Biochemist: The target is a bacterial aspartate dehydrogenase: MKFVEKISQKFSKHEKQYDSNCEEPVIRCSICTGEQVAGFLNLSTGKFEEVMLIRTSQDLENFQSEYGITGTIKKIY

The starting binder is an antibody Fv: VH: QVQLQQSGPELVKPGASVKMSCKASGYTITRYYIGWVKQRTGQGLEWIGEIDPFFGQPYYNEKFKDKATLTADKSSNTAYMQLSSLTSEDSAVYFCARRRRPGPYDLDYWGQGTTVTVSS VL: DIELTQSPASLSASVGETVTITCRASGNIGGLLAWYQQKQGKSPQLLVYKASNLADGVPSRFSGSGSGTQYSLKINSLQPEDFGSYYCQHSLSLDGLTFGGGTKLEIK

A model of the two together, with the target as the first chain:
Amino acid sequence: MKFVEKISQKFSKHEKQYDSNCEEPVIRCSICTGEQVAGFLNLSTGKFEEVMLIRTSQDLENFQSEYGITGTIKKIY
Amino acid sequence: QVQLQQSGPELVKPGASVKMSCKASGYTITRYYIGWVKQRTGQGLEWIGEIDPFFGQPYYNEKFKDKATLTADKSSNTAYMQLSSLTSEDSAVYFCARRRRPGPYDLDYWGQGTTVTVSS
Amino acid sequence: DIELTQSPASLSASVGETVTITCRASGNIGGLLAWYQQKQGKSPQLLVYKASNLADGVPSRFSGSGSGTQYSLKINSLQPEDFGSYYCQHSLSLDGLTFGGGTKLEIK
């Protein structure tokens, strides 16, 4: 398990795995530009950590699968 | 020290294909998008598209989606662009550039360019 | 699609002069505008990002400004090494990136 975990961590973009007790996955939407950015909202500080742009449904699927997100992702503005 | 090192010049015939490379050093290529830009002699800069090297996910300017193919190889820290069905309109310098993320999404480092000359 | 209208297309100025190049966007780009300098035969280099922030190593005689749809690059006290072409670009992700048409700056 630890060897496989080490290899995964070396080659994974999601080096920072999210903790659902402390962070919430969200899509931040710009009203001005229409831009959408997936990331994590820190539940205690309110700080948003950007992960990736969302341009297509494939981007959203990539974000969800990489971080093991199964529920509906809230949009914030 | 971030660098993008592009492959050497190409002299090719009409109808052929060419594949050029963009090797990143000083950072891991999967952390940023890699964009591609065309510049014909005496002309401005034209956006071709970009790739997210982590997922292998390309995004194309509609004008180039049937001309260019973008790929990346995580293990060699290298991005690639293939141009197909070459014509004289494809003679240009082609740049790769790293696009920052998270914002502000500008192109902060550029390769030196690959010159493609299509001649009969 | 956001179009960028860059003006002037070419400009001649003397060493020591101050020049301003403008870039107008067809829609609001939220300050996500970059300026690049390209010297003859070289690759572009980032000069300004997010409308007004100088990239590392860029002399303070360069400054960017603007918001919404109107943006400017100002070069105070032109030097011989400032000769070249300048391009604006919005870095908005929706429809890909676009560049302005460029401004060729010639030193007299």
């Amino acid at each position: 398990m630890k060897f496989v975990e080490k290899i995964s961590q070396k080659f994974s973009k999601h080096e920072k795995q999210y903790d659902s007790n402390c962070e919430e996955p969200v899509i931040r939407c710009s009203i001005c530009t229409g831009e959408q950015v997936a990331g994590f909202l820190n539940l205690s500080t309110g700080k948003f950590e950007e992960v990736m742009l969302i341009r297509t449904s494939q981007d959203l699927e990539n974000f969800q699968s990489e971080y093991g997100i199964t529920g509906t992702i809230k949009k914030i503005y | 020290q971030v660098q993008l090192q592009q492959s050497g010049p190409e002299l090719v015939k009409p109808g052929a294909s060419v594949k050029m490379s963009c090797k990143a050093s000083g950072y891991t290529i999967t952390r940023y998008y890699i964009g591609w830009v065309k510049q014909r002699t005496g002309q401005g800069l034209e956006w071709i598209g970009e790739i997210d090297p982590f997922f292998g996910q390309p995004y194309y300017n509609e004008k180039f989606k049937d001309k260019a193919t973008l790929t990346a190889d995580k293990s060699s820290n290298t991005a690639y662009m293939q141009l197909s069905s070459l014509t004289s309109e494809d003679s240009a310098v082609y740049f790769c550039a790293r696009r920052r993320r998270p914002g502000p999404y500008d192109l902060d480092y550029w390769g030196q360019g690959t010159t493609v000359t299509v001649s009969s | 699609d956001i179009e960028l209208t860059q003006s002037p297309a070419s400009l001649s100025a003397s060493v020591g002069e101050t020049v301003t190049i403008t870039c107008r966007a067809s829609g609001n780009i939220g300050g996500l505008l970059a300026w690049y300098q390209q010297k003859q035969g070289k690759s572009p280099q980032l000069l300004v990002y997010k409308a007004s922030n100088l990239a590392d190593g860029v002399p303070s005689r360069f400054s960017g400004s603007g918001s919404g749809t109107q943006y400017s690059l100002k070069i105070n006290s032109l030097q011989p090494e400032d000769f070249g072409s300048y391009y604006c670009q919005h870095s908005l992700s929706l429809d890909g990136l676009t560049f302005g048409g460029g401004t060729k700056l010639e030193i007299k």

Where do they meet?

Structural biologist: On strands carrying hydrophobic Val37, Val51, Met52 and Leu53 alongside acidic Glu35 and Glu50. Loops add Cys32, Thr33 and Arg55, and helical residues include Asp59, Asn62 and Glu66. Target residues have no prefix, while H: and L: mark the binder's heavy and light chains, each numbered sequentially. All structures and outcomes here are computed, not measured.

Biochemist: The first design combines H:Y33R, H:R101L, H:Y105F and L:S93K. H:Tyr105 hydrogen-bonds to Glu50 and rests against Leu53; the other three only graze the target. What happens?

Structural biologist: It is a far poorer predicted binder, with no reliable placement. Losing the tyrosine hydroxyl may contribute, but the edits cannot be separated.

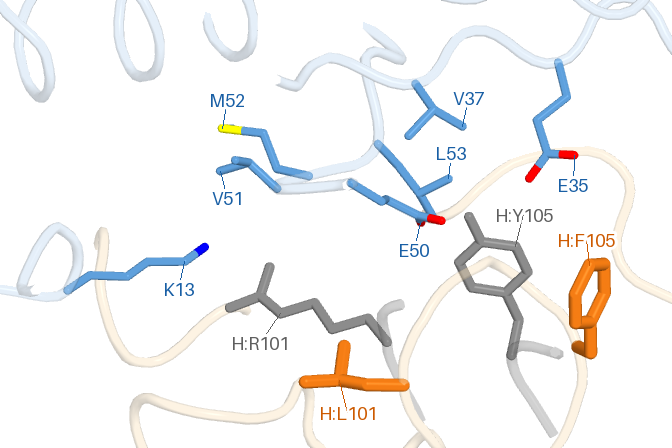
H:Y105F and H:R101L overlaid on the earlier pose near Glu50, Val51, Met52 and Leu53, with old side chains gray, new ones orange and target residues blue. The close-ups each come from a single predicted structure, whose polar contacts are dashed; the text counts only contacts that most of the models share.

Biochemist: What about H:Y33M, H:R101S, H:G103Y and L:S93G? Only H:Gly103 has a firm contact, a backbone hydrogen bond to Glu50.

Structural biologist: That gives a much poorer predicted binder than the start, and its pose is uncertain. Tyrosine may fit badly where glycine brings the loop close to Glu50.

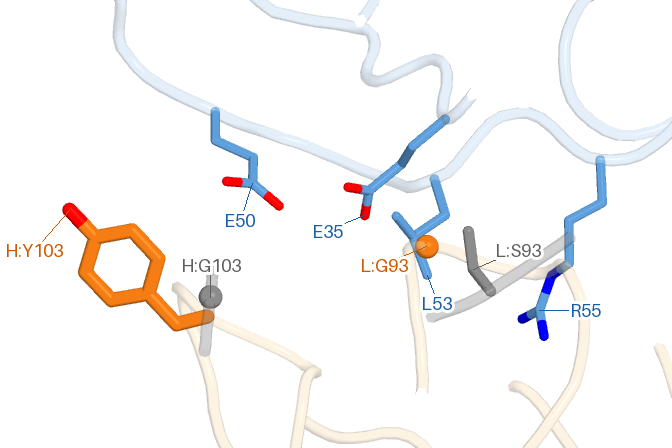
H:G103Y and L:S93G overlaid on the earlier pose, with Glu35, Glu50, Leu53 and Arg55.

Biochemist: H:Asp52, in CDR-H2, has no stable contact. What does H:D52F do?

Structural biologist: It makes a better predicted binder, which becomes the current lead. The ring settles against Met52, whose nonpolar side chain probably prefers it to a carboxylate. Elsewhere, H:Arg31 gains a hydrogen bond to Tyr67 and H:Arg101 one to the Glu50 backbone, while L:Leu94 leaves Gly34 and Glu35.

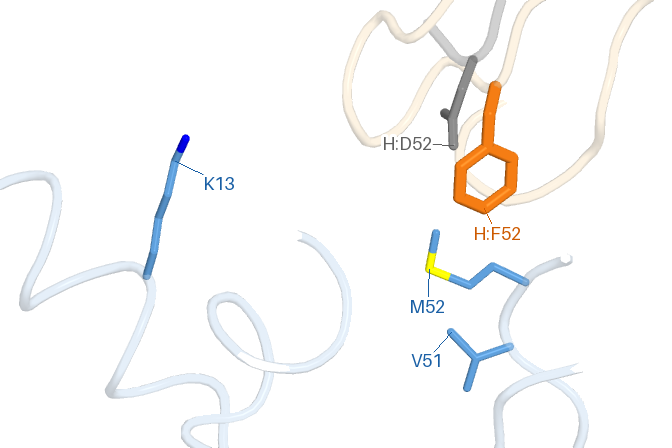
H:D52F with Lys13, Val51 and Met52.

Biochemist: In CDR-L3, L:Leu92 lies against Glu35 and Leu53, and L:Leu94 brushes Arg55. How do L:L92H and L:L94G fare?

Structural biologist: The result is a poorer predicted binder than the current lead. Histidine hydrogen-bonds to the Thr33 backbone and touches Thr33 and Glu35, but gives up Leu53; glycine still skims Arg55. The new bond may not repay the loss of two hydrophobic side chains.

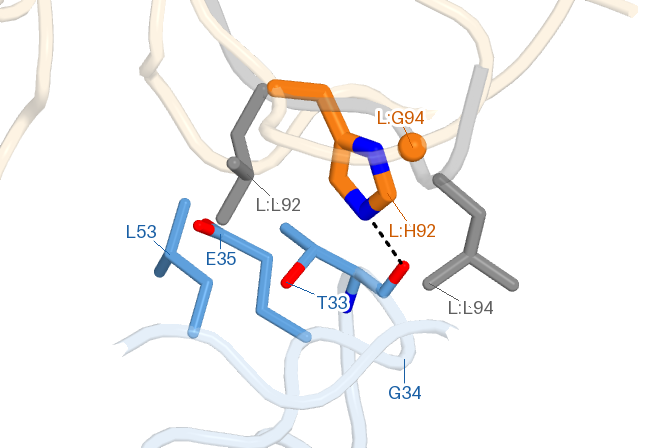
L:L92H and L:L94G with Thr33, Gly34, Glu35 and Leu53.

Biochemist: Consider H:F54R, H:Y105G, H:D108A and L:G30Y. H:Phe54 rests on Glu66, and H:Tyr105 meets Val37, Leu53 and Glu50. H:Asp108 has no steady partner, and L:Gly30 hardly reaches Thr33.

Structural biologist: Together they give a better predicted binder, and all four carry forward. L:Tyr30, in CDR-L1, covers Cys32 and Thr33 and hydrogen-bonds to the Cys32 backbone. H:Arg54 stays on Glu66, though near the positive Lys16. Position H:105 loses its contacts, H:Ala108 makes none, and H:Arg31 releases Tyr67. Meanwhile H:Pro104 reaches Val37, and H:Arg101 trades its bond to the Glu50 backbone for a salt bridge with that residue, approaching Arg28. The new light-chain patch and rearranged CDR-H3 contacts may both help, but no single edit can take credit.

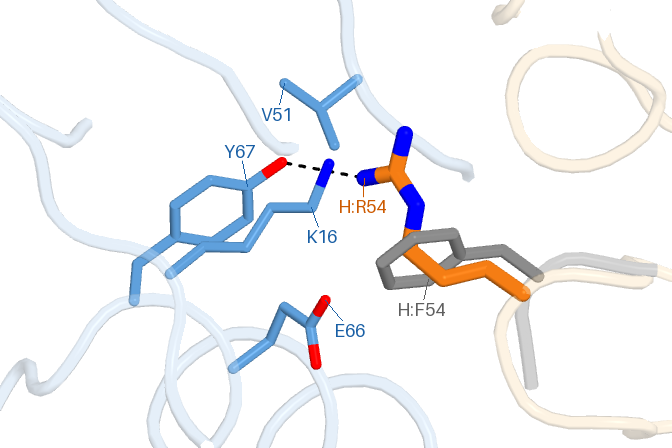
H:F54R with Lys16, Val51, Glu66 and Tyr67.

Biochemist: And H:F52H, H:F55L, H:G103N and L:S93F? Both phenylalanines contact Met52, with H:Phe55 also spanning Asn62 and Glu66. H:Gly103 bonds to Glu50, and L:Ser93 grazes Glu35.

Structural biologist: This is a far poorer predicted binder, without a trustworthy pose. Weakening the hydrophobic cover over Met52 is one plausible cause, and replacing the glycine is another.

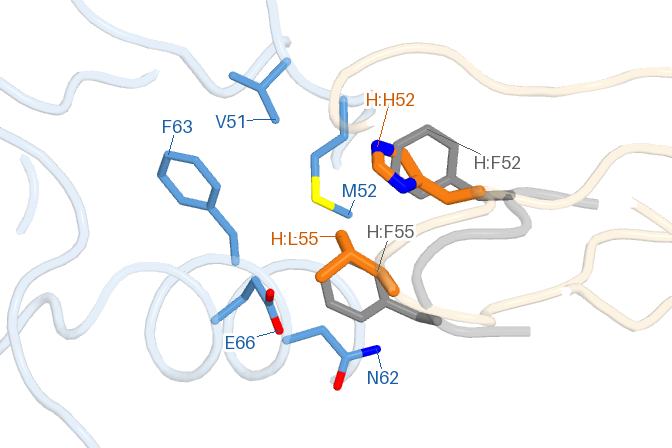
H:F55L and H:F52H with Met52, Asn62, Phe63 and Glu66.

Biochemist: What if H:G103R alone replaces that glycine, with its backbone bond to Glu50?

Structural biologist: A poorer predicted binder results. Arginine forms a salt bridge with Glu35 but sits near the positive Arg28. The Glu50 bond disappears, as does the contact of H:Pro104 with Val37. I infer that glycine permits a close fit that larger residues disturb.

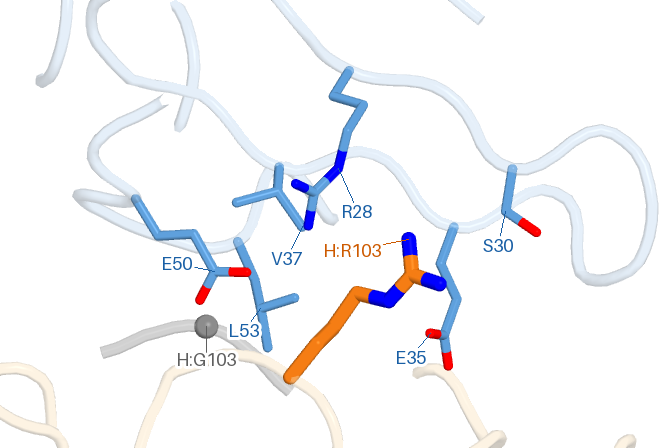
H:G103R with Arg28, Glu35, Val37 and Glu50.

Biochemist: The binder's own H:Glu50 forms a salt bridge with target Arg55. What comes of H:E50H?

Structural biologist: A much poorer predicted binder, which cannot be placed with confidence. Histidine is mostly neutral, so this lone edit suggests that the charge pair is an anchor.

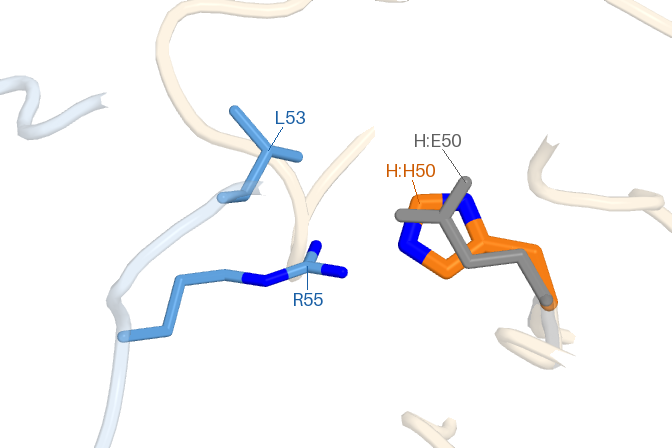
H:E50H overlaid on the earlier pose, with Leu53 and Arg55.

Biochemist: H:Pro104 sits against Glu35, Val37 and Leu53, while L:Ser91 has no lasting contact. How about H:P104G with L:S91L?

Structural biologist: That design is a better predicted binder and becomes the current lead. The glycine only brushes Glu50, and the leucine Glu35, but their neighbors gain. H:Arg101 presses against Glu50, the L:Ser93 backbone hydrogen-bonds to Glu35, and L:Leu94 lies against Arg55. The benefit may be indirect, through how the two loops settle.

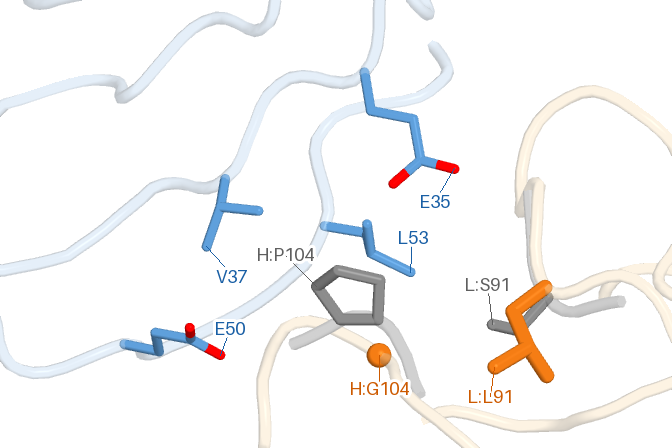
H:P104G and L:S91L with Glu35, Val37, Glu50 and Leu53.

Biochemist: Take H:R54S with H:Y59S. H:Arg54 contacts Glu66; H:Tyr59 lies against Arg55 and Asp59, hydrogen-bonding to the latter.

Structural biologist: The pair makes a far poorer predicted binder, with no dependable pose. Serine is probably too short to preserve either set of contacts, though which loss matters more is unclear.

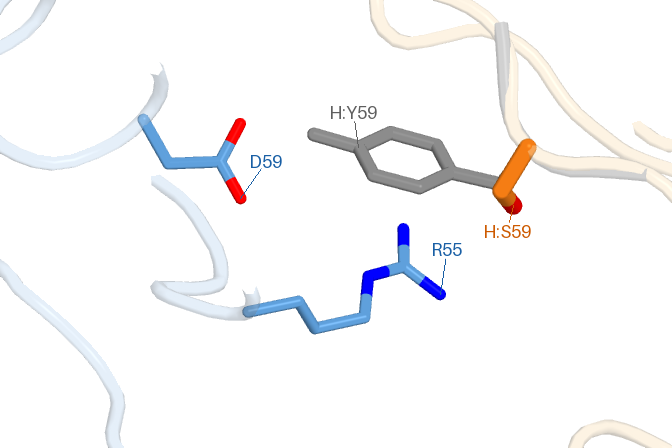
H:Y59S overlaid on the earlier pose, with Arg55 and Asp59.

Biochemist: H:Arg99 is close to the similarly charged Arg55, and L:Leu91 skims Glu35. What follows from H:R99L and L:L91S?

Structural biologist: They yield a much poorer predicted binder. Neither new residue keeps a contact, and L:Leu94 slips off Arg55. Removing an apparent repulsion might be expected to help, so the contacts explain little; either old residue could be supporting loop shape.

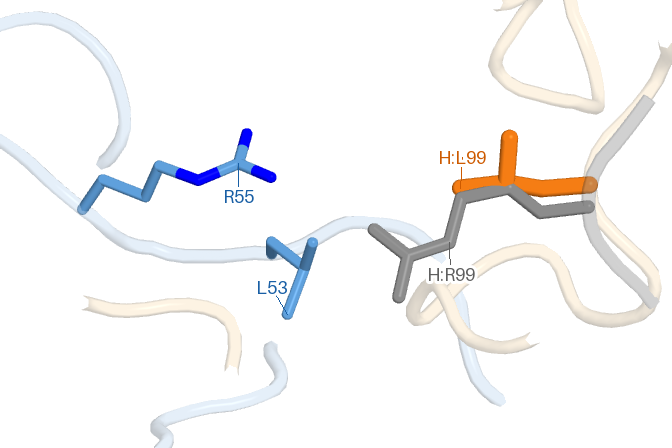
H:R99L with Leu53 and Arg55.

Biochemist: What of H:Y59W, H:R101H, L:L32F and L:L92Y? H:Tyr59 holds Arg55 and Asp59, H:Arg101 pairs with Glu50, and both leucines meet Thr33, L:Leu32 only lightly.

Structural biologist: It is a far poorer predicted binder whose placement is unresolved. Tryptophan lacks the hydroxyl for Asp59, and histidine is unlikely to keep the salt bridge, but added bulk near Thr33 could also contribute.

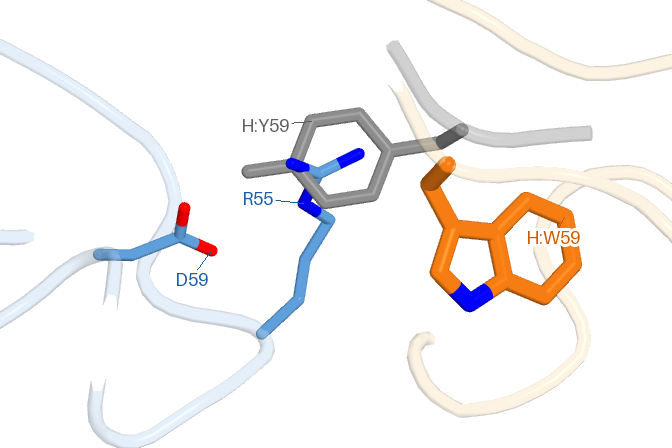
H:Y59W with Arg55 and Asp59.

Biochemist: And H:G103Y with L:L94N? The glycine bonds to Glu50, and the leucine now spans Gly34, Glu35 and Arg55.

Structural biologist: Again a much poorer predicted binder, lacking a reliable pose. That fits a preference for glycine at H:103, although polar asparagine may also forfeit the leucine's packing.

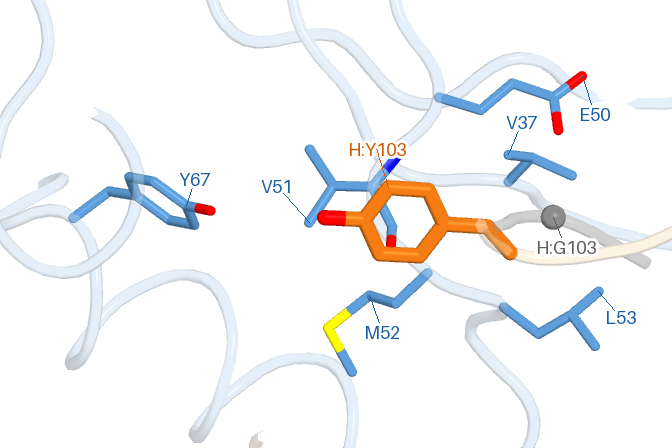
H:G103Y overlaid on the earlier pose, with Val37, Glu50, Val51 and Leu53.

Biochemist: L:Ser93 touches Leu53 and bonds to Glu35 through its own backbone. What does L:S93V change?

Structural biologist: It is about as good a predicted binder, so the current lead stays. Valine keeps both contacts and adds packing against Glu35 and Arg55, while L:Leu94 loses Arg55. The backbone bond needs no serine hydroxyl, and the packing changes may cancel.

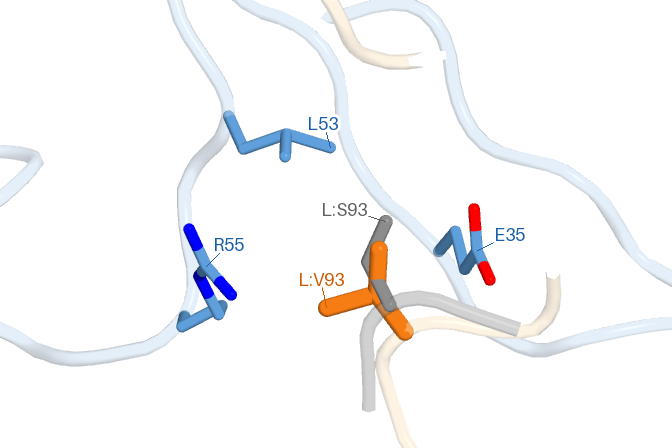
L:S93V with Glu35, Leu53 and Arg55.

Biochemist: L:Tyr30 covers Cys32 and Thr33 and bonds to the Cys32 backbone. How does L:Y30F compare?

Structural biologist: As a predicted binder it is essentially level, and tyrosine is retained. Phenylalanine loses the hydrogen bond but covers the same residues, suggesting that the hydroxyl adds little.

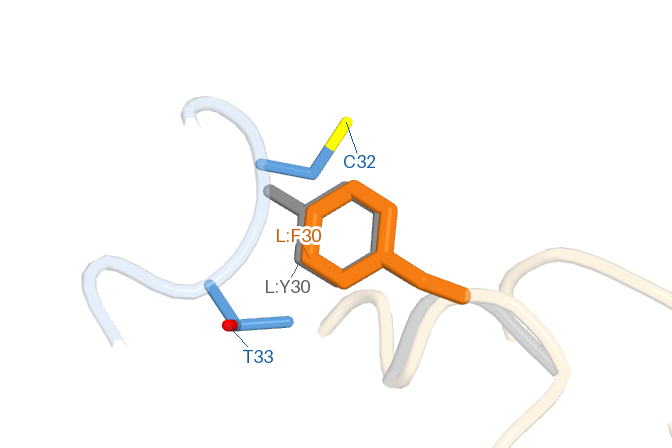
L:Y30F with Cys32 and Thr33.

Biochemist: What about H:Y59D and L:L91E, replacing the tyrosine on Arg55 and Asp59 and the leucine just touching Glu35?

Structural biologist: They produce a far poorer predicted binder with no clear pose. Each would put a negative charge near a target carboxylate, so repulsion may compound the loss of the ring.

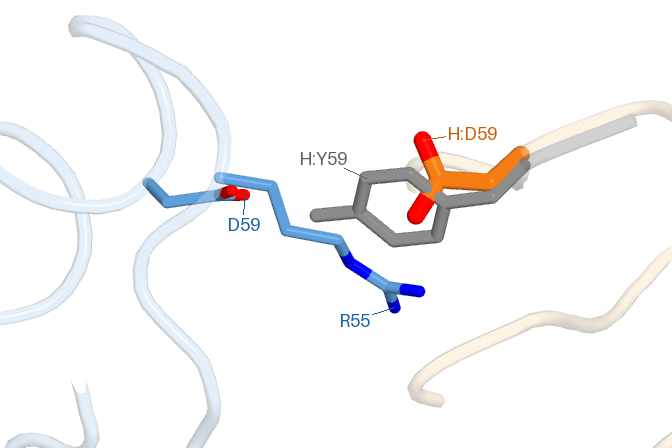
H:Y59D overlaid on the earlier pose, with Arg55 and Asp59.

Biochemist: H:Pro102, in CDR-H3, rests on Glu50 and Val51. How does H:P102F fare?

Structural biologist: It is a much poorer predicted binder. Phenylalanine keeps Glu50 but loses Val51, and H:Arg101 no longer packs against Glu50. L:Ser93 leaves Leu53 and swaps its backbone bond to Glu35 for a different hydrogen bond there. Compact, rigid proline probably holds a loop shape that its neighbors depend on.

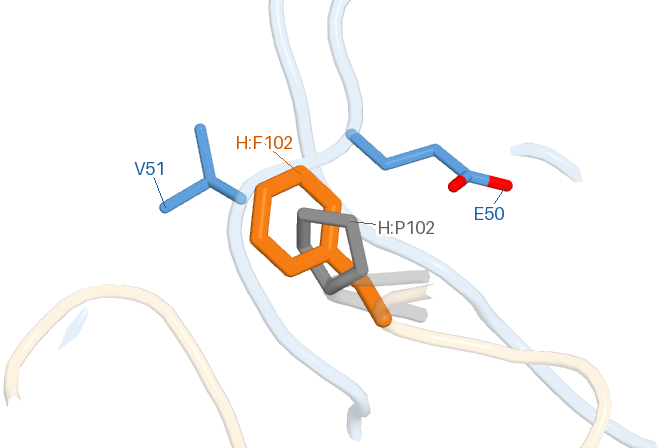
H:P102F with Glu50 and Val51.

Biochemist: Which design is best overall?

Structural biologist: The one carrying H:D52F, H:F54R, H:P104G, H:Y105G, H:D108A, L:G30Y and L:S91L. It is a far better predicted binder than the start, with a confidently modelled interface. Its sequence is: VH: QVQLQQSGPELVKPGASVKMSCKASGYTITRYYIGWVKQRTGQGLEWIGEIFPRFGQPYYNEKFKDKATLTADKSSNTAYMQLSSLTSEDSAVYFCARRRRPGGGDLAYWGQGTTVTVSS VL: DIELTQSPASLSASVGETVTITCRASGNIYGLLAWYQQKQGKSPQLLVYKASNLADGVPSRFSGSGSGTQYSLKINSLQPEDFGSYYCQHLLSLDGLTFGGGTKLEIK

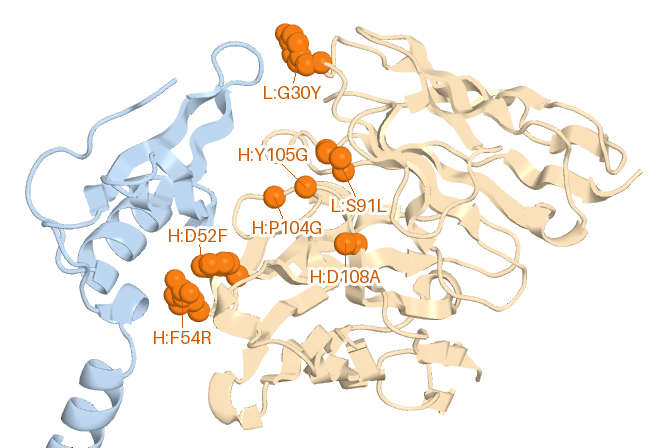
The final complex, with the target pale blue, the binder pale orange and side chains that differ from the start as orange spheres.

Biochemist: So what does this target want from a binder?

Structural biologist: In CDR-H2, the predictions favor an acid at H:50 for Arg55 and a hydrophobic ring at H:52 for Met52. They also favor keeping H:Phe55 over Met52 and H:Tyr59 against Arg55 and Asp59, though that evidence comes from combined edits. Around target Glu50, they favor proline at H:102, glycine at H:103 and, less certainly, arginine at H:101.

On the light chain, tyrosine or phenylalanine at L:30 suits Cys32 and Thr33, L:93 accepts serine or valine, and the leucines at L:92 and L:94 seem worth keeping. The predictions argue against bulk at H:102 or H:103, against losing the Arg55 salt bridge, and probably against acids beside Asp59 or Glu35. They also counsel caution in removing H:Arg99 and L:Leu91, however dispensable their direct contacts look.